Side-chain swaps in a minibinder against a Nocardia colli ester cyclase

Target, ester cyclase from Nocardia colli: MKIMSSAHGDAESASREERNKQIVVDAYERMNNRDLTVFDEHPGLLALAEYMPIAWEAIPDFSSTIEQIIAENDLVAIQCIVHGTHSGSGFLGQPTGESLRFPGAWIDRVEDGKIVQHSGATHWITVLYQIGVLPISEEHNPAL

Starting minibinder: SLEEVFREWYEKAKKKNPKASEFFKDGDITPKELKNFIEFIENNMDLKDEEISIAKILAIALFASMI

The predicted pose of the binder on its target:
């Protein structure tokens, strides 16, 4: 049996995972501060450059707070709580004034100091019930 | 797929207001197109109409699935 390990290699891996978590934390804070350059610096977030401004139009005070963060190898997993107020028009329809608080979870892959993949979801279904978009009328409840 | 379901209900919305046909170009549906369609429905169509309400909800759901 051959044991393949070194304390130096383990310490470097743990340091990289900690750096990867900080890269992700920084990117999410920049989005909260509307620093749009984050989308150019992180290829995995590029698609959000098209989506997030539309979401911010509906929820101008949209902010996410990381509640839990873990890293393993090149992956960083995040559980967040999103806060905001439905005070803008846009993809959620006319503003309702409702105060919003809903969870989200994402997995980001970090390579060479950059987020290269970003996948996950938020509980938008919760928002739709809070602002009255759901439920659909019971007499017209279609199967989806 | 959610997109296929949305497209079925979008066809119903177009029958009720032909200007609804102007929101989606050939190819993939974009988030800006979805937002513009949702705003069009809110401003120009009867939200008490079941088919219109469902089309709006599906457009919102499709947008949300892209975030």
């Amino acid at each position: 049996m051959k044991i393949m390990s070194s304390a130096h290699g383990d310490a470097e891996s743990a340091s990289r995972e900690e750096r990867n978590k900080q890269i992700v934390v920084d990117a999410y804070e920049r989005m909260n501060n509307r620093d749009l350059t984050v989308f150019d610096e992180h290829p995995g977030l590029l698609a959000l450059a098209e989506y997030m401004p539309i979401a911010w139009e509906a929820i101008p005070d949209f902010s996410s707070t990381i509640e839990q963060i873990i890293a393993e190898n090149d992956l960083v997993a995040i559980q967040c709580i999103v806060h905001g107020t439905h005070s803008g028009s846009g993809f959620l329809g006319q503003p309702t004034g409702e105060s919003l608080r809903f969870p989200g979870a994402w997995i980001d892959r970090v390579e060479d100091g950059k987020i290269v993949q970003h996948s996950g979801a938020t509980h938008w279904i919760t928002v739709l019930y809070q602002i009255g978009v759901l439920p659909i009328s019971e007499e017209h409840n279609p199967a989806l | 797929s959610l997109e296929e379901v949305f497209r079925e209900w979008y066809e119903k919305a177009k029958k009720k207001n032909p200007k609804a046909s102007e929101f989606f170009k050939d190819g993939d549906i974009t988030p800006k197109e979805l937002k513009n369609f949702i705003e069009f429905i809110e401003n120009n169509m009867d939200l008490k109409d079941e088919e219109i309400s469902i089309a709006k909800i599906l457009a919102i759901a499709l947008f949300a699935s892209m975030i």

Every structure and every effect on binding here is a computer prediction, not a measurement.

The first variant makes K35R, E39R, E42Q and I60V in the starting parent. On the target, binder Lys35 forms a salt bridge with Glu57, Glu39 lies near that same acid, Glu42 hydrogen-bonds to the Gln94 backbone, and Ile60 meets Phe91, Leu92, Leu128 and Val133. The short version: likely worse binding. The variant has no reliable placement, so the cause is unclear.

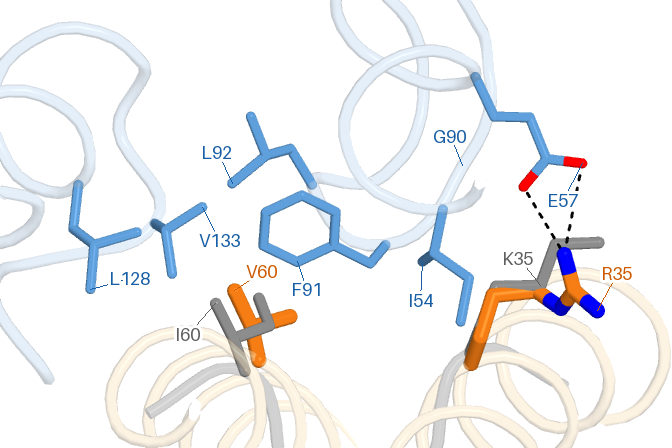
K35R and I60V near target Glu57, Phe91 and Leu128, with old side chains gray, new ones orange and target residues blue. Each close-up shows one of several predicted models, with close polar atoms joined by dashes; the description keeps to bonds found in a majority of the models.

I60T and A64V alter the binder's fourth helix, where Ile60 sits in that hydrophobic patch and Ala64 touches target Trp124. In terms of binding, the pair presumably makes the binder superior to the parent. Thr60 hydrogen-bonds to the backbone of target Phe91, while Val64 reaches both Phe91 and Trp124. Either could help, and this variant becomes the parent.

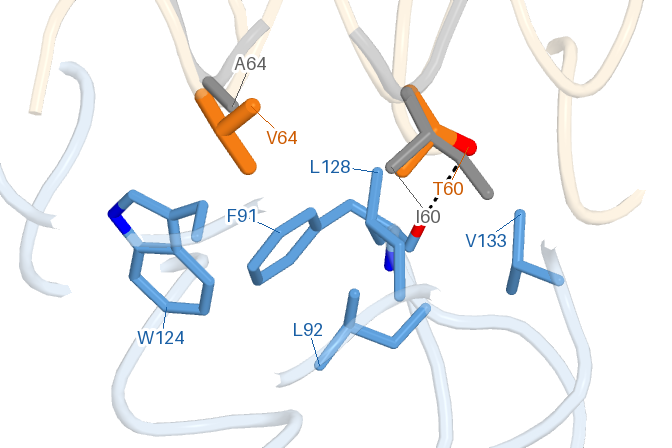
I60T and A64V beside target Phe91, Leu92 and Trp124.

I38S and E42S shorten two third-helix residues: Ile38 rests against target Phe91, and Glu42 against Gly93 and Gln94. The modeled complex suggests that the swaps greatly loosen binding. No dependable arrangement emerges, perhaps because serine is too small to cover the ring or reach along this target loop.

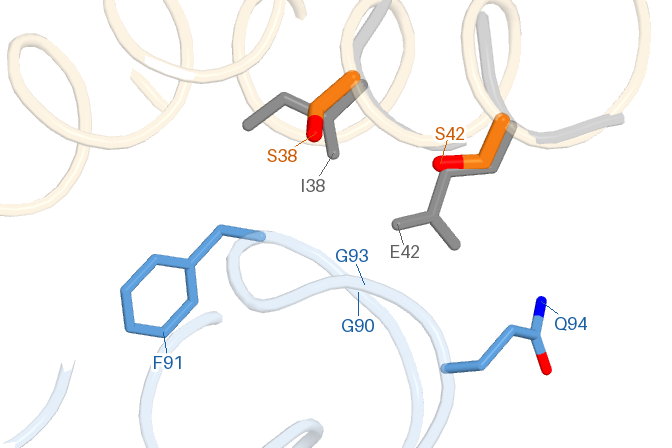
I38S and E42S, overlaid on the parent's pose, near target Phe91, Gly93 and Gln94.

Next come V5E, R7W, S53N and V64A. Of the old residues, only Val64 steadily touches the target, at Phe91 and Trp124. Following these swaps, the binder is predicted to bind more strongly. It shifts, Asn53 meets target Val133, Ala64 keeps Trp124, and Thr60 loses its hydrogen bond. Neither that bond nor Val64 seems essential, though no single swap can take credit. This is the new parent.

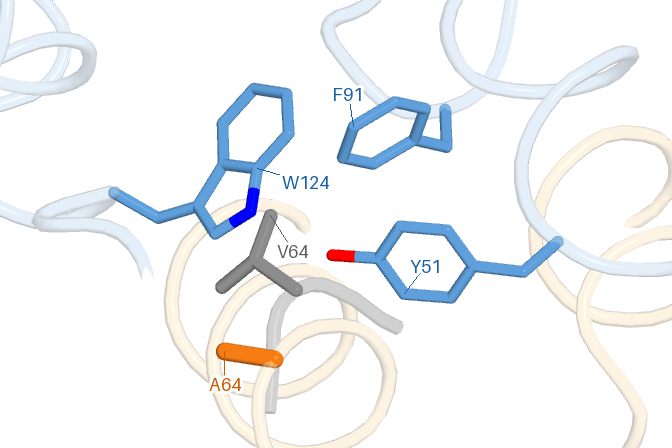
V64A beside target Tyr51, Phe91 and Trp124.

E39Q, E42R, N53H and I67F replace the binder's two acids facing the target's Gly90–Gln94 loop, its Val133 contact, and the terminal isoleucine lying against target Leu48, Tyr51 and Trp106. For predicted binding, the set is very harmful. The binder finds no convincing position. Losing Glu42's hydrogen bond or crowding the terminal site could contribute.

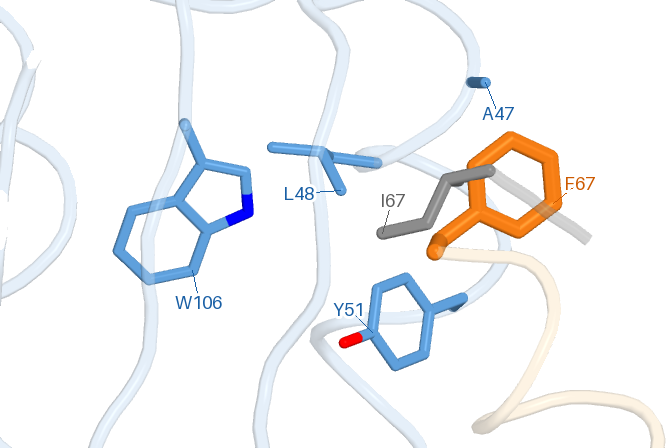
I67F among target Leu48, Tyr51 and Trp106.

Another variant combines E39N, E50D, E51A and I57Q. Binder Glu39 touches target Gly90, Glu50 hydrogen-bonds to Ser137, Glu51 has no steady partner, and Ile57 nestles among Leu128, Val133, Leu134 and Ile136. The short version: likely much worse binding. The binder shifts, and Gln57 bonds to the backbone of target Val133 but leaves both leucines. A polar amide is probably a poor trade in this greasy patch.

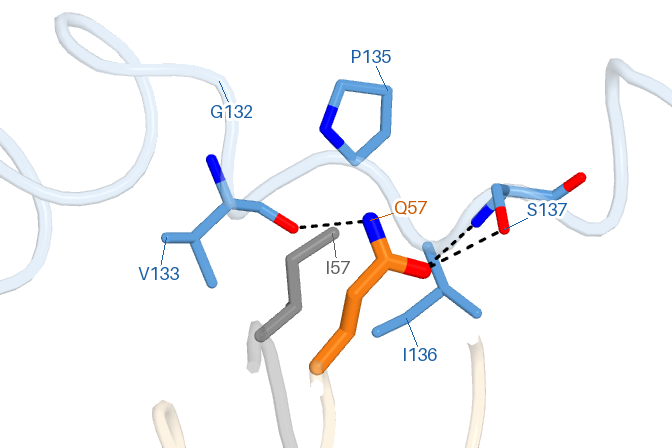
I57Q near target Val133 and Ile136, with the parent overlaid on the new pose.

E33K and F63Y pair a position lacking steady contacts with binder Phe63, which is surrounded by target Tyr51, Ile54, Ala55, Phe91 and Trp124. In terms of binding, this variant is presumably inferior to the parent. It docks differently, and Tyr63 retains only Tyr51. The lost packing may explain the result, but either swap could have moved the binder.

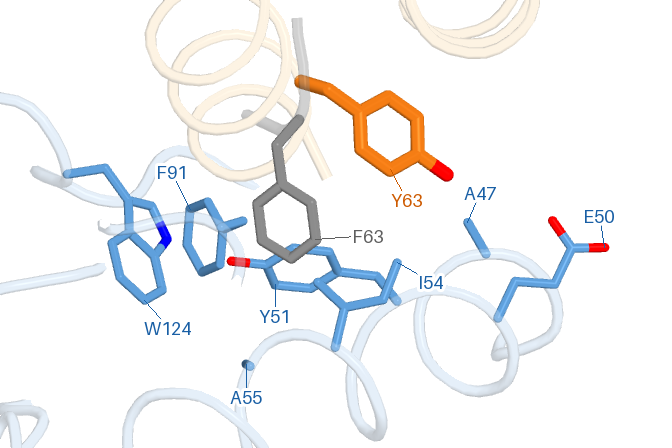
F63Y with target Tyr51, Ile54, Phe91 and Trp124.

A61L and F63Y make the same change at that ring and enlarge Ala61, which has no regular target partner. Modeling suggests that they loosen binding sharply. No trustworthy pose results. Leucine might disturb the binder's own packing, but contacts offer no explanation.

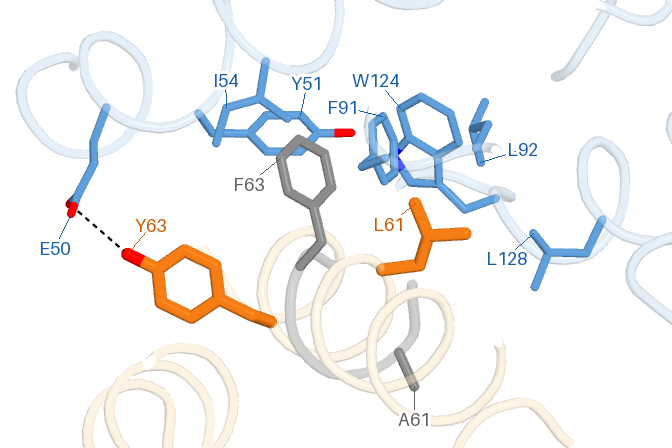
F63Y and A61L near target Tyr51, Phe91 and Leu128.

E50Y and E51L remove two binder acids, the first bonded to target Ser137 and the second without lasting contacts. Following the swaps, the binder is expected to bind far more weakly. Tyr50 engages target Ile136, His140 and Asn141, but binder Glu42 loses its backbone bond to Gln94, Thr60 leaves Phe91 and Ile67 leaves Trp106. Gains along the target's tail apparently cannot repay those losses.

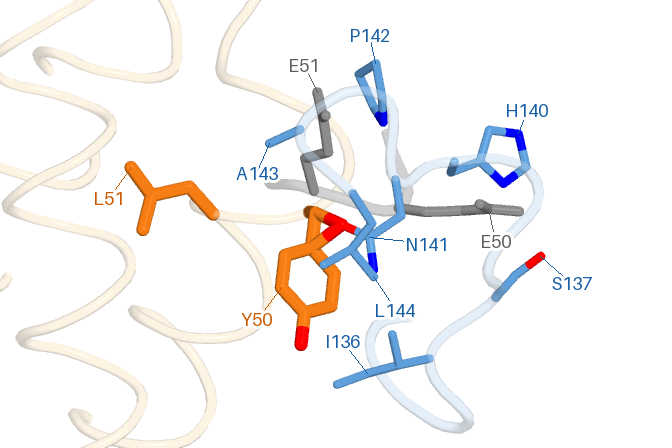
E50Y and E51L near target Ile136, Ser137, His140 and Asn141.

K12P, E51R, F63L and I67L follow. Binder Lys12 bonds to the backbone of target Ala143 and Leu144, Glu51 is free, Phe63 fills its aromatic-lined site, and Ile67 touches Leu48, Tyr51 and Trp106. For binding, the computed effect is severely harmful. In a shifted pose, Pro12 loses the tail, Leu63 keeps only Ile54 and Phe91, and Leu67 leaves Leu48 and Trp106. Leucine may underfill the ring's site, and proline may disrupt the first helix.

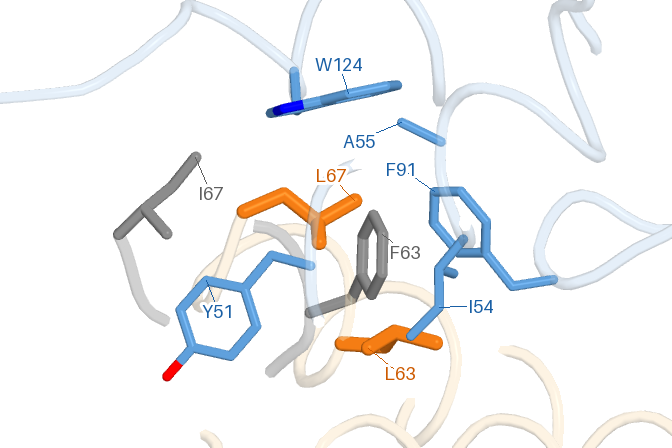
I67L and F63L near target Tyr51, Phe91 and Trp124, with the parent overlaid on the new pose.

N36D, I54E, K56I and F63Y arrive together. Binder Asn36 has no steady contact, Ile54 grazes target Leu144, Lys56 lies against Leu92 and Val133, and Phe63 occupies its usual site. The short version: likely better binding. Asp36 and Glu54 stay clear of the target. Ile56 adds Gly93, plausibly suiting these nonpolar neighbors better than lysine. Tyr63 keeps most of the ring's packing and hydrogen-bonds to the backbone of target Tyr51. Since F63Y also appears in two losing variants, its value may depend on accompanying swaps. All four carry into the new parent.

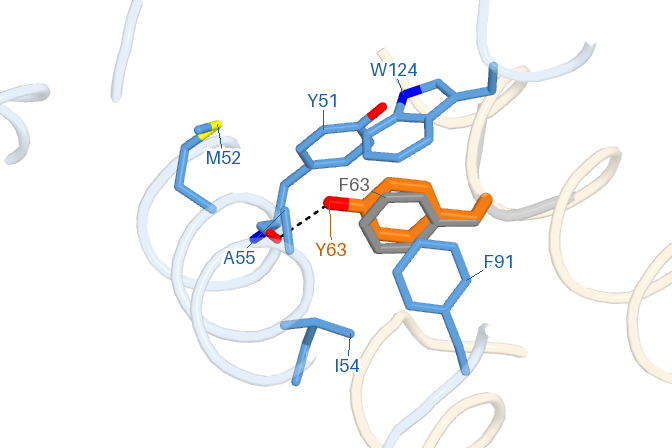
F63Y among target Tyr51, Ile54, Phe91 and Trp124.

E39R, E42D, N43R and Y63H alter four contacts. Binder Glu39 now hydrogen-bonds to target Ser89, Glu42 bonds to Gln94, Asn43 brushes Gln94, and Tyr63 holds Tyr51. In terms of binding, the result is presumably far inferior to the parent. Its placement is unresolved. Aspartate may fall short of Gln94, and histidine offers less nonpolar surface than tyrosine.

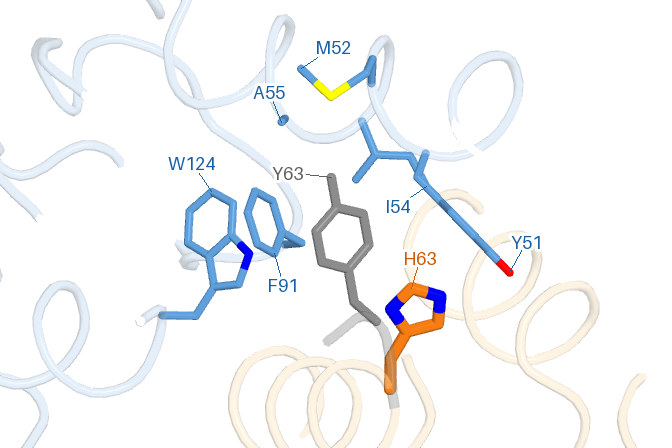
Y63H beside target Tyr51, Phe91 and Trp124.

P31W, I56W, I57M and Y63W introduce three tryptophans and a methionine. Binder Pro31 rests on target Glu50, Tyr51 and Ile54, both isoleucines flank Val133, and Tyr63 sits by Tyr51 and Phe91. The modeling points to much looser binding. No credible complex forms, possibly because these close-fitting sites cannot take so much bulk.

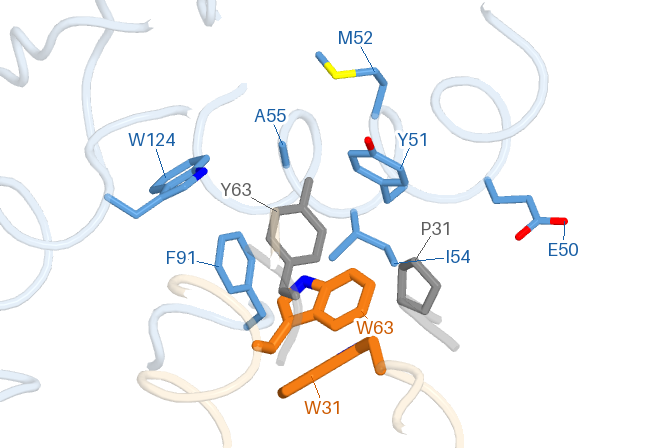
Y63W and P31W near target Glu50, Tyr51, Ile54 and Phe91.

E42K, I56V, I57L and A64L change the binder's Gln94 partner, the isoleucines around target Val133, and the alanine against Trp124. Following them, predicted binding is far weaker. The binder docks another way: Lys42 loses Gln94, Val56 moves to Phe91, Leu57 takes over Leu92 and Gly93, and Leu64 adds Leu128. The charge reversal or the altered shapes could be responsible.

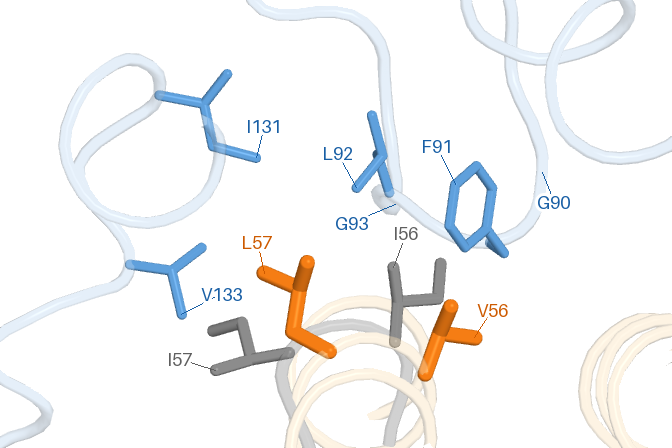
I57L and I56V near target Phe91, Leu92 and Val133, with the parent overlaid on the new pose.

N43A, N53M, I56V and A64L leave Glu42 intact. Binder Asn43 skims target Gln94, Asn53 and Ile56 touch Val133, and Ala64 meets Trp124. For binding, the swaps are predicted to be very harmful, and the pose is uncertain. I56V and A64L recur from the previous variant, casting suspicion on them without separating their effects.

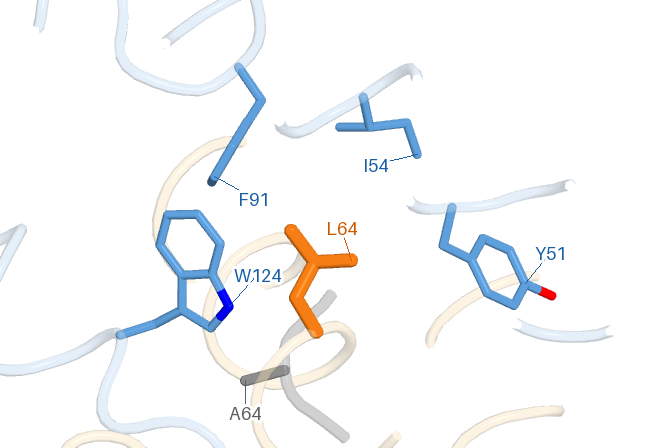
A64L beside target Tyr51, Phe91 and Trp124.

E39M and I67L replace the binder's partner for target Ser89 and its contact with Leu48, Tyr51 and Trp106. The short version: likely much worse binding. No clear binding mode appears. Methionine cannot reproduce the acid's hydrogen bond, and leucine's different branching may fit the terminal site poorly.

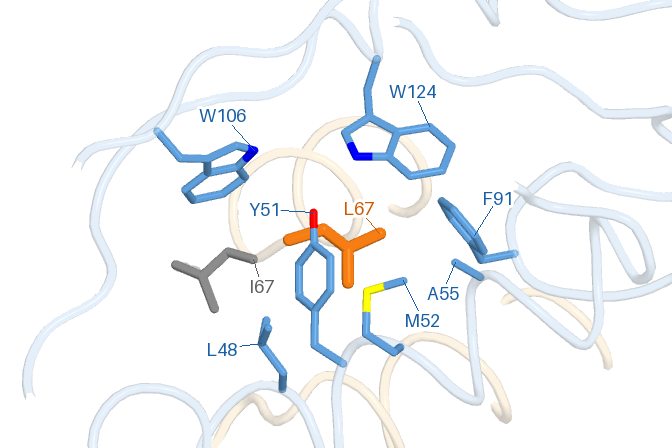
I67L, overlaid on the parent's pose, near target Leu48, Tyr51 and Trp106.

The best design carries V5E, R7W, N36D, S53N, I54E, K56I, I60T and F63Y, with position 64 back at alanine. It is predicted to bind far better than the start, through a confidently modeled interface.

Final minibinder: SLEEEFWEWYEKAKKKNPKASEFFKDGDITPKELKDFIEFIENNMDLKDEEINEAIILATALYASMI

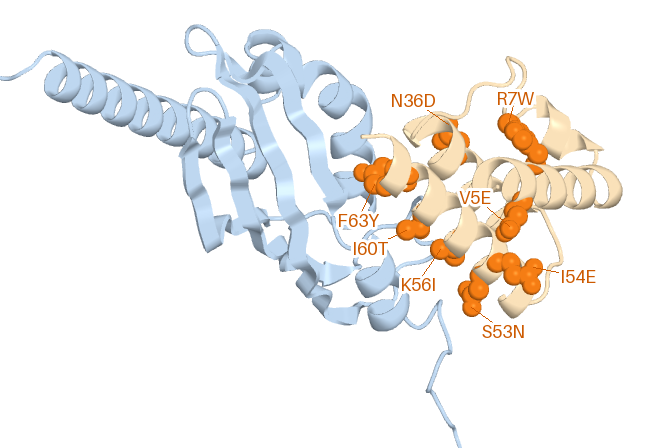
The final complex, with the target pale blue, the binder pale orange and side chains that differ from the start as orange spheres.

Against this target, the predictions favor a closely fitted, largely hydrophobic fourth helix. That means isoleucines at binder positions 56 and 57 around target Leu92, Val133 and Leu134, threonine at 60 against Phe91, and a small residue at 64 against Trp124. Position 63 suits phenylalanine or, in the right company, tyrosine, and the terminal Ile67 meets target Leu48, Tyr51 and Trp106.

On the third helix, the predictions favor keeping Pro31 against target Tyr51, Lys35 paired with Glu57, Ile38 on Phe91, and Glu39 and Glu42 bonded to Ser89 and Gln94. Every variant replacing either acid fares worse, even though binder Glu39 sits near a like charge. They also disfavor oversized side chains in the hydrophobic sites and contacts with the target's tail gained at the center's expense. Because all swaps come in groups, these preferences remain inferences about individual positions.